# Fitting a helical minibinder to toxin HicA

This site on toxin HicA, from an Actinomycetes bacterium, mixes two kinds of chemistry. Its helices expose greasy and aromatic side chains, while lysines, an arginine and a glutamate lie close by. A binder has to cover the nonpolar surface without stranding those charges. All structures and binding effects here are computed estimates, not laboratory measurements.

Target sequence: MKKIEKSLRNLRNNPENAQFAELLAVCVYFFGKPHRHGGSHIVFRTGLLEDPRIVIQARGKSAMGYQVRQLLMLIDKMERDSSHD

Starting binder, 64 residues: MNREELVEKDMKKFAKKFLKAKSPEEKFEAVKEFFKAFSKDGLPVEIAIEAFMKVLEIVEKLKQ

Co-folded model of the target and the binder:
């Protein structure tokens, strides 16, 4: 099993307790290098018209759960779109 | 080794690995390994995030 698949499983099983490092690494996998936004936010361009950016930030070691859920929704949409045409 | 030396060591390893990464999988692994090394060295995650952003800035400059 690829390590990315294990990370996605971890995020799906427990998004409210996800670690920031794991959220960040998955974002790098799907969206490449981020760019800085003012403050402590890390921003990725998604390449999707409807959701062109995703923003993440840490709270200590933890990811913010809603940002994990947003990422997972984007990934699910990308997988659905690739299986349709 | 003191904290500053540990941070610099982990940053250099990450920068080298991230610059050589050619695939999304390799970049994913580099990020995971970086944060794991910080944790193993007893370094705060906030410092790891700061170091991560500094490395990305360096990588951007090298590609221009």
């Amino acid at each position: 099993m690829k390590k990315i698949e294990k990370s996605l499983r971890n995020l799906r099983n427990n998004p409210e307790n996800a670690q920031f490092a794991e959220l960040l690494a998955v974002c790098v996998y799907f969206f490449g290098k981020p760019h800085r936004h003012g403050g402590s936010h890390i921003v990725f361009r998604t390449g999707l018209l409807e959701d062109p950016r995703i923003v993440i930030q840490a709270r200590g070691k933890s990811a913010m759960g809603y940002q994990v859920r947003q990422l997972l929704m984007l990934i699910d949409k990308m997988e659905r779109d690739s299986s349709h045409d | 080794m003191n904290r500053e030396e540990l941070v610099e060591k982990d940053m250099k390893k990450f920068a080298k690995k991230f610059l050589k990464a050619k695939s999304p999988e390799e970049k994913f692994e580099a990020v995971k390994e970086f944060f794991k090394a910080f944790s193993k060295d007893g370094l705060p995650v906030e410092i790891a995030i700061e170091a991560f952003m500094k490395v990305l800035e360096i990588v951007e400059k090298l590609k221009q």

Each round mutates the working design, the best binder so far, and is compared with it.

## Binder helix 2 and the target's helices

In round 1, Pro24Asn is predicted to outperform the starting binder. Both side chains rest on target Tyr29, but asparagine also hydrogen-bonds to its backbone. Binder Glu25 trades Tyr29 for hydrogen bonds to the backbone of target Lys3 and Ile4, while binder Glu29 loses its salt bridge to Lys3. The gain may reflect this wider rearrangement, and Asn24 enters the working design.

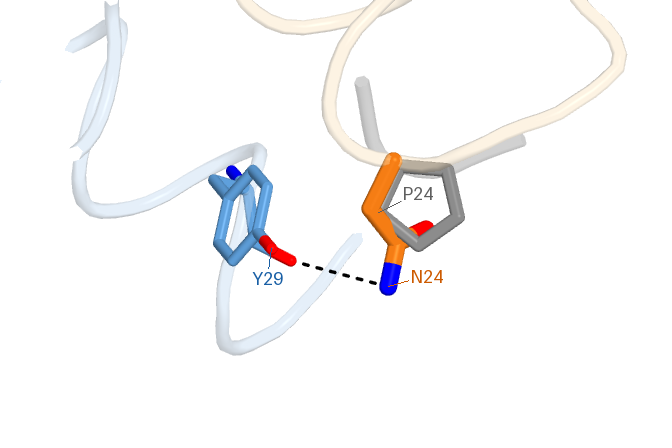
Pro24Asn beside target Tyr29, with the old side chain gray, the new one orange and target residues blue. The close-ups each come from a single predicted structure, whose polar contacts are dashed; a bond that most other predictions lack is treated as absent in the text.

Round 2 brings Phe28Thr, and modelled binding is far worse. The phenyl ring lies against target Lys3, Ile4, Ser7, Ala25, Val26 and Tyr29, whereas threonine reaches only Ala25 and Tyr29. A short side chain probably leaves this pocket underfilled, so Phe28 stays.

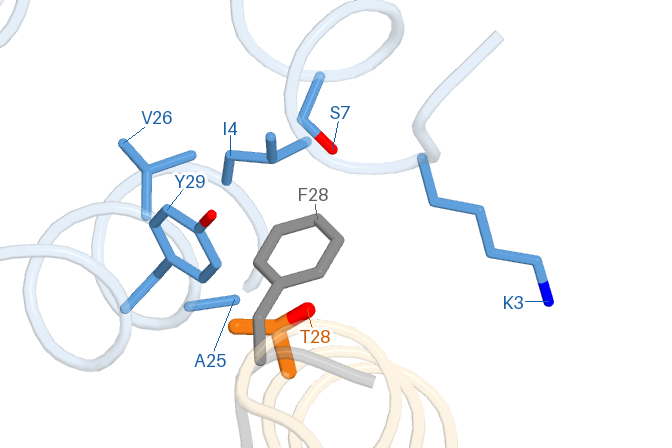
Phe28Thr with target Lys3, Ile4, Ser7, Ala25, Val26 and Tyr29.

## Binder helix 3 and the target's loops and strands

According to the prediction, Glu60Gln in round 3 binds far worse than the working design. Both residues lie against target Lys33, so the contacts do not explain the drop. Glutamine keeps the shape but removes the negative charge, which suggests that attraction to the lysine matters.

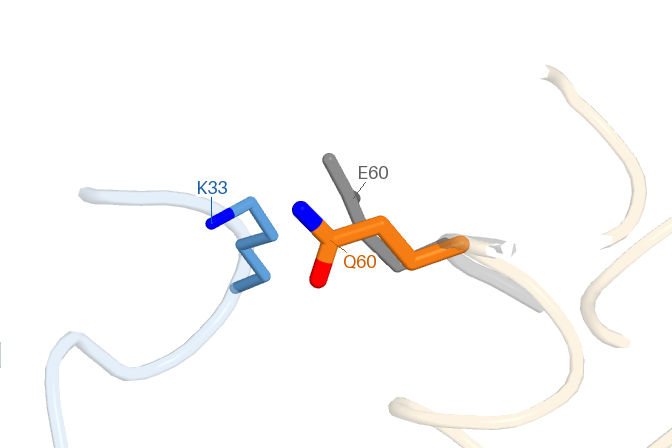
Glu60Gln beside target Lys33.

Swap in Met53Phe for round 4, and the binder is expected to grip more tightly. Methionine touches target Pro34, Arg36 and Ile42; phenylalanine keeps these and adds His35. A flat, rigid ring plausibly covers this strand surface better, even though a few contacts elsewhere lapse. Phe53 is carried forward.

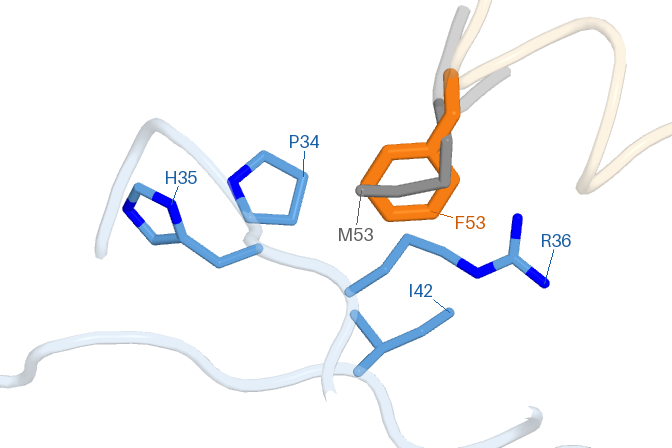
Met53Phe with target Pro34, His35, Arg36 and Ile42.

Round 5 pairs Ile49Phe with Phe52Met, and the predicted interface is far poorer. Ile49 normally meets target Phe20, and Phe52 meets Leu24 and Pro34. The variant cannot be placed reliably on the target, so its contacts are unknown and neither mutation can be blamed alone.

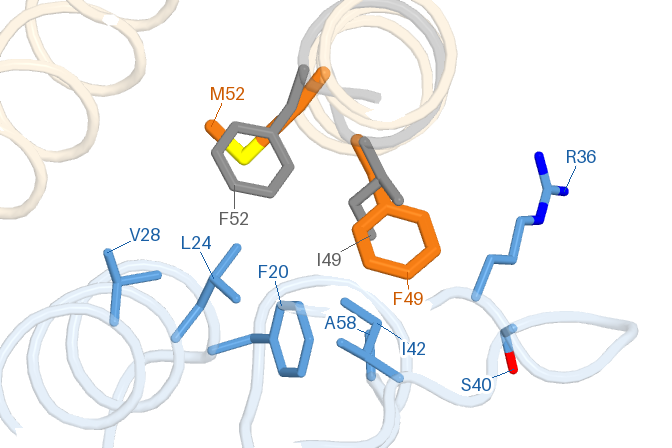
Ile49Phe and Phe52Met with target residues including Phe20, Leu24, Val28 and Ile42.

## The edges of the contact surface

In round 6, Asn24Met parallels the working design in predicted binding. Methionine gives up the hydrogen bond to target Tyr29 but packs against both Tyr29 and Val28. Nonpolar contact may make up for the lost bond. Asn24 stays.

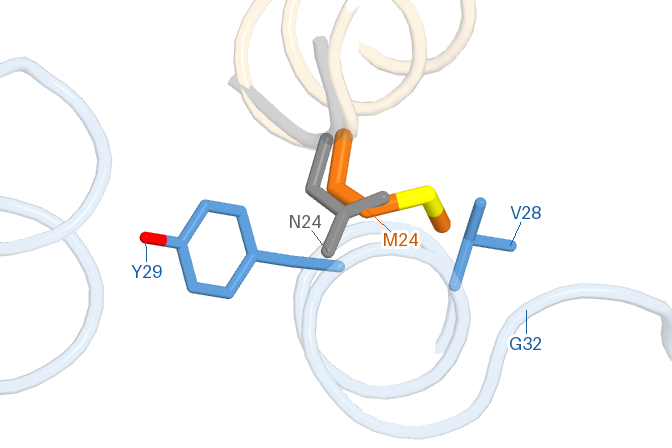
Asn24Met with target Val28, Tyr29 and Gly32.

Round 7 combines Lys32Leu and Ile58Glu, and computed binding comes out about the same. Lysine hydrogen-bonds to target Ser7, forms a salt bridge with Glu22 and touches Ala25. Leucine replaces the polar links with packing on Ala21, Glu22 and Ala25, possibly an even trade. Binder position 58 has no lasting target contact in either form. Neither mutation is kept.

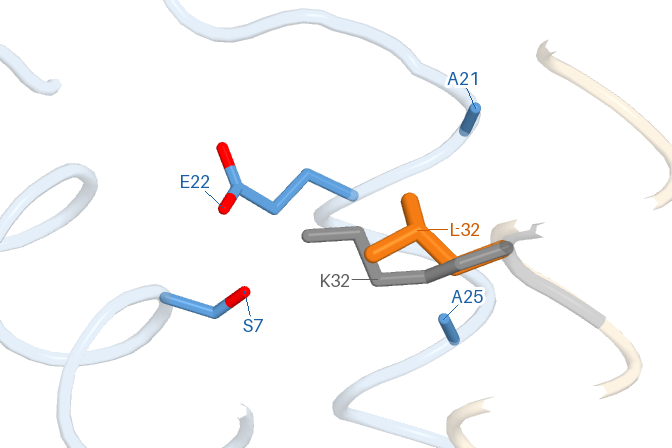
Lys32Leu with target Ser7, Ala21, Glu22 and Ala25.

The prediction for Val45Ala, in round 8, is worse binding than the working design. Valine sits against Gly60 in a target loop, while alanine only grazes Gly60 and Lys61. Glycine has no side chain to offer, so the binder probably has to supply the bulk that closes this gap.

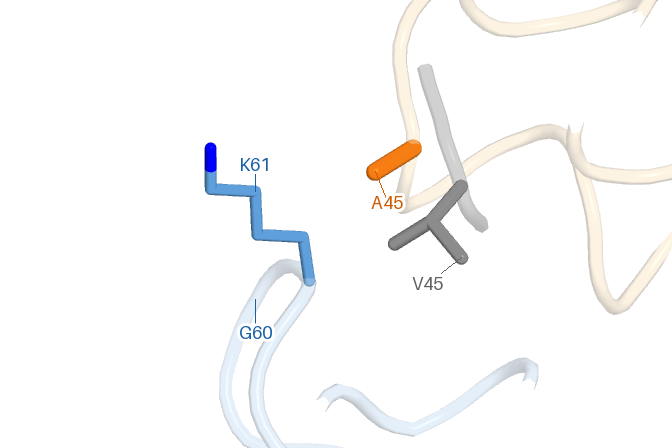
Val45Ala with target Gly60 and Lys61.

Put in Asn24Pro and Phe52Leu for round 9, and the binder is expected to hold much like the working design. Proline still touches target Tyr29 but cannot donate the hydrogen bond, and binder Glu25 loses its bond to Lys3. Leucine lets go of target Pro34 and only brushes Leu24. These losses do not explain the level outcome, and the pair is set aside.

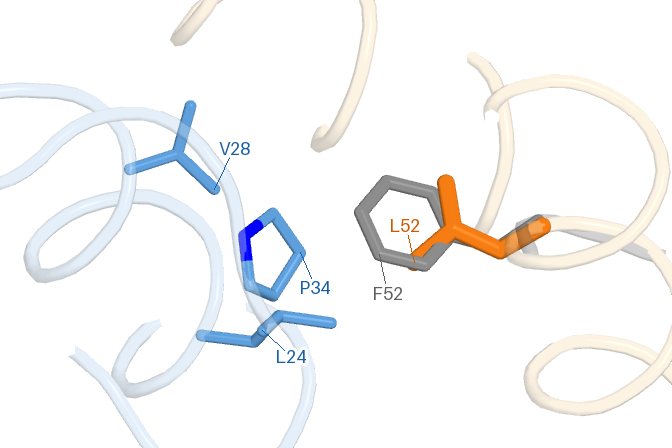
Phe52Leu with target Leu24, Val28 and Pro34.

For Val45Thr in round 10, the modelled interface is likely as good as the working design's. Threonine has valine's branched shape and meets target Gly60 in the same way. Taken with the alanine result, this suggests that size counts for more than polarity here. Val45 remains.

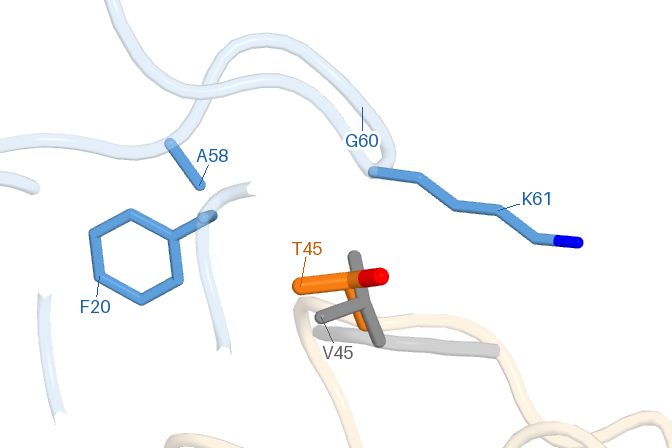
Val45Thr with target Phe20, Ala58, Gly60 and Lys61.

In round 11, Asn24Trp falls far short of the working design in predicted binding. Tryptophan spreads over target Val28, Tyr29 and Gly32, but the hydrogen bond goes. Binder Glu25 also stops packing on target Ile4, and binder Val31 on Val28. Since methionine is tolerated without that bond, the likelier trouble is a bulky ring disturbing its neighbors.

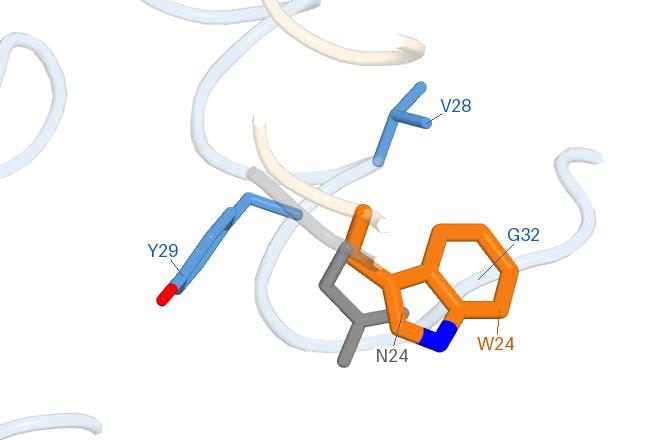
Asn24Trp with target Val28, Tyr29 and Gly32.

## Across the two binding helices

Round 12 introduces Val31Asn, and computed binding is far worse. Valine nestles among target Leu24, Ala25 and Val28, whereas asparagine scarcely reaches Ala25. The binder shifts on the target, and Asn24 loses hold of Tyr29. An amide probably fits badly on a nonpolar patch that offers little to replace its hydrogen bonds with water.

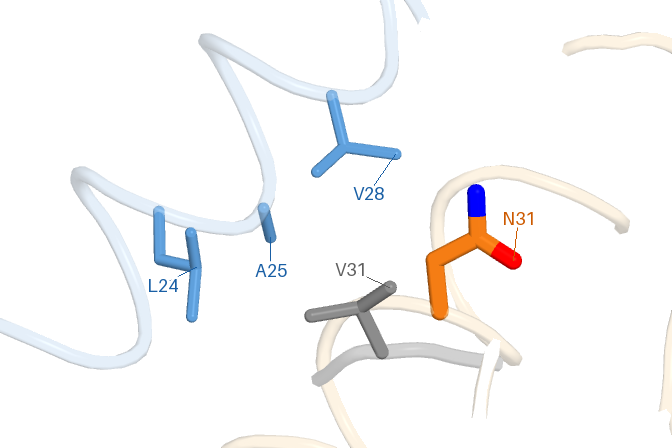
Val31Asn with target Leu24, Ala25 and Val28.

According to the prediction, Phe28Ala in round 13 binds worse than the working design. Like threonine, alanine keeps only target Ala25 and Tyr29 from the ring's broad footprint, again pointing to an underfilled pocket. Its penalty is milder than threonine's, perhaps because alanine suits a helix better.

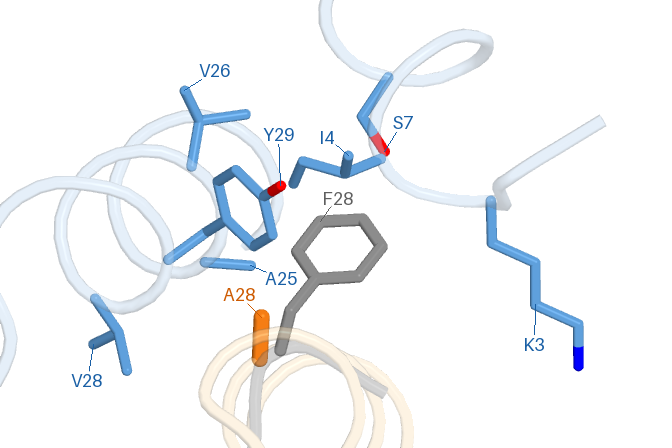
Phe28Ala with target Lys3, Ile4, Ser7, Ala25, Val26, Val28 and Tyr29.

Swap in Lys32His and Phe53Glu for round 14, and the result is a weaker predicted binder. Histidine touches target Glu22 and Ala25 but loses lysine's hydrogen bond and salt bridge. Glutamate leaves the surface that Phe53 covers and just skims target His37 and Gly38, without pairing with Arg36. Either mutation could contribute.

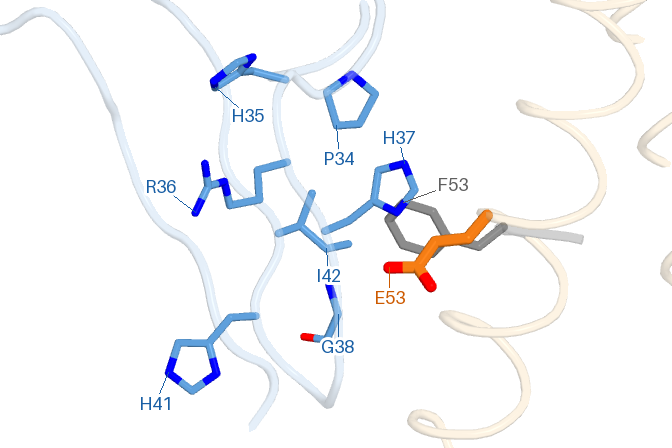
Phe53Glu with target residues including Pro34, His35, Arg36, His37, Gly38 and Ile42.

With Glu60Ala in round 15, the modelled interface is likely worse. Glu60 forms a salt bridge with target Lys33 in the working design, while alanine makes no stable contact. Both neutral replacements thus point to the value of the charge, though the contacts do not show why glutamine costs more.

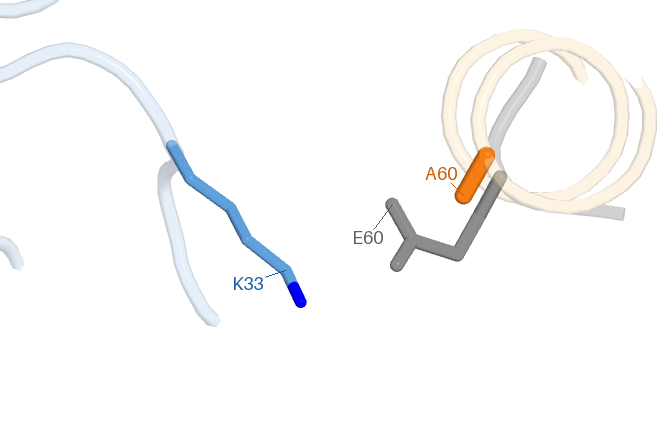
Glu60Ala beside target Lys33.

In round 16, Phe28Thr with Glu46Tyr is predicted to underperform the working design by a wide margin. Beforehand, Phe28 fills its pocket and Glu46 only grazes target Gly60; afterward, no dependable binding arrangement emerges. Phe28Thr is very costly on its own, so it may account for the drop, and the tyrosine's effect is unknown.

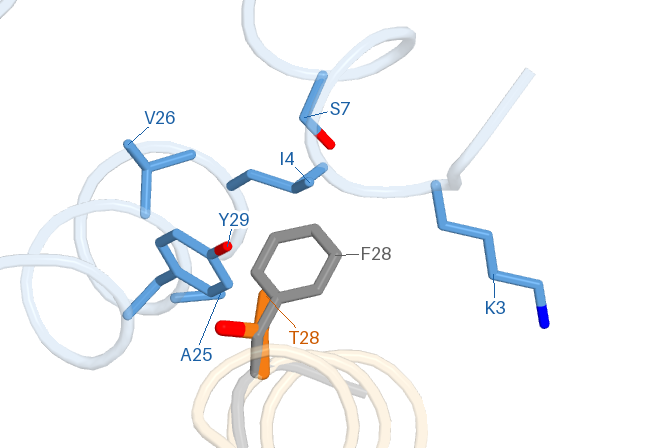
Phe28Thr, laid onto the earlier design's pose, with target Lys3, Ile4, Ser7, Ala25, Val26 and Tyr29.

Round 17 joins Lys32Leu with Leu56Trp, and computed binding is better. Leu32 again exchanges polar links for packing on target Ala21, Glu22 and Ala25. Leu56 touches only target Pro34, whereas tryptophan's broad ring covers Val28, Gly32, Lys33 and Pro34. The level outcome of round 7 hints that tryptophan drives the gain, but neither mutation is tested alone. Both are kept.

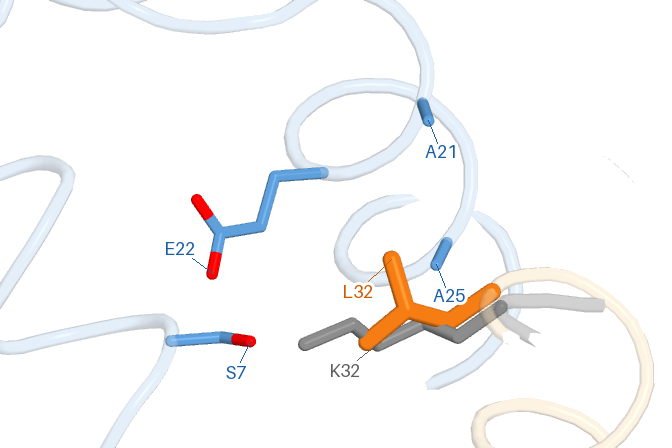
Lys32Leu with target Ser7, Ala21, Glu22 and Ala25.

## What this HicA surface asks of a binder

The best design carries Pro24Asn, Lys32Leu, Met53Phe and Leu56Trp. Its interface is modelled with confidence, and it is predicted to bind far better than the starting binder.

Final sequence: MNREELVEKDMKKFAKKFLKAKSNEEKFEAVLEFFKAFSKDGLPVEIAIEAFFKVWEIVEKLKQ

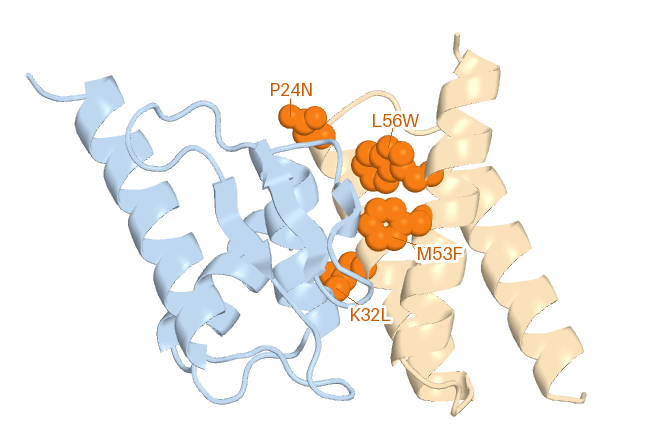
The final complex, with the target pale blue, the binder pale orange and the side chains that differ from the start as orange spheres.

On binder helix 2, the predictions favor a large aromatic at position 28, in the pocket running from target Ile4 to Tyr29, and a compact nonpolar residue at 31, against Leu24, Ala25 and Val28. Position 24 accepts asparagine or methionine, and position 32 can use lysine or, in the pairs tested, leucine.

On helix 3, they favor phenylalanine at 53 over the target's strands and probably tryptophan at 56 beside Pro34. Position 45 suits a small branched side chain, and position 60 a glutamate facing target Lys33. In the final model, binder Phe35, Ile49 and Phe52 complete the nonpolar cover over target Phe20 and Leu24, and binder Glu50 pairs with Arg36.

The changes to avoid, by these predictions, are shrinking positions 28 or 45, putting an amide at 31, crowding 24 with tryptophan, removing the charge at 60, and combining phenylalanine at 49 with methionine at 52.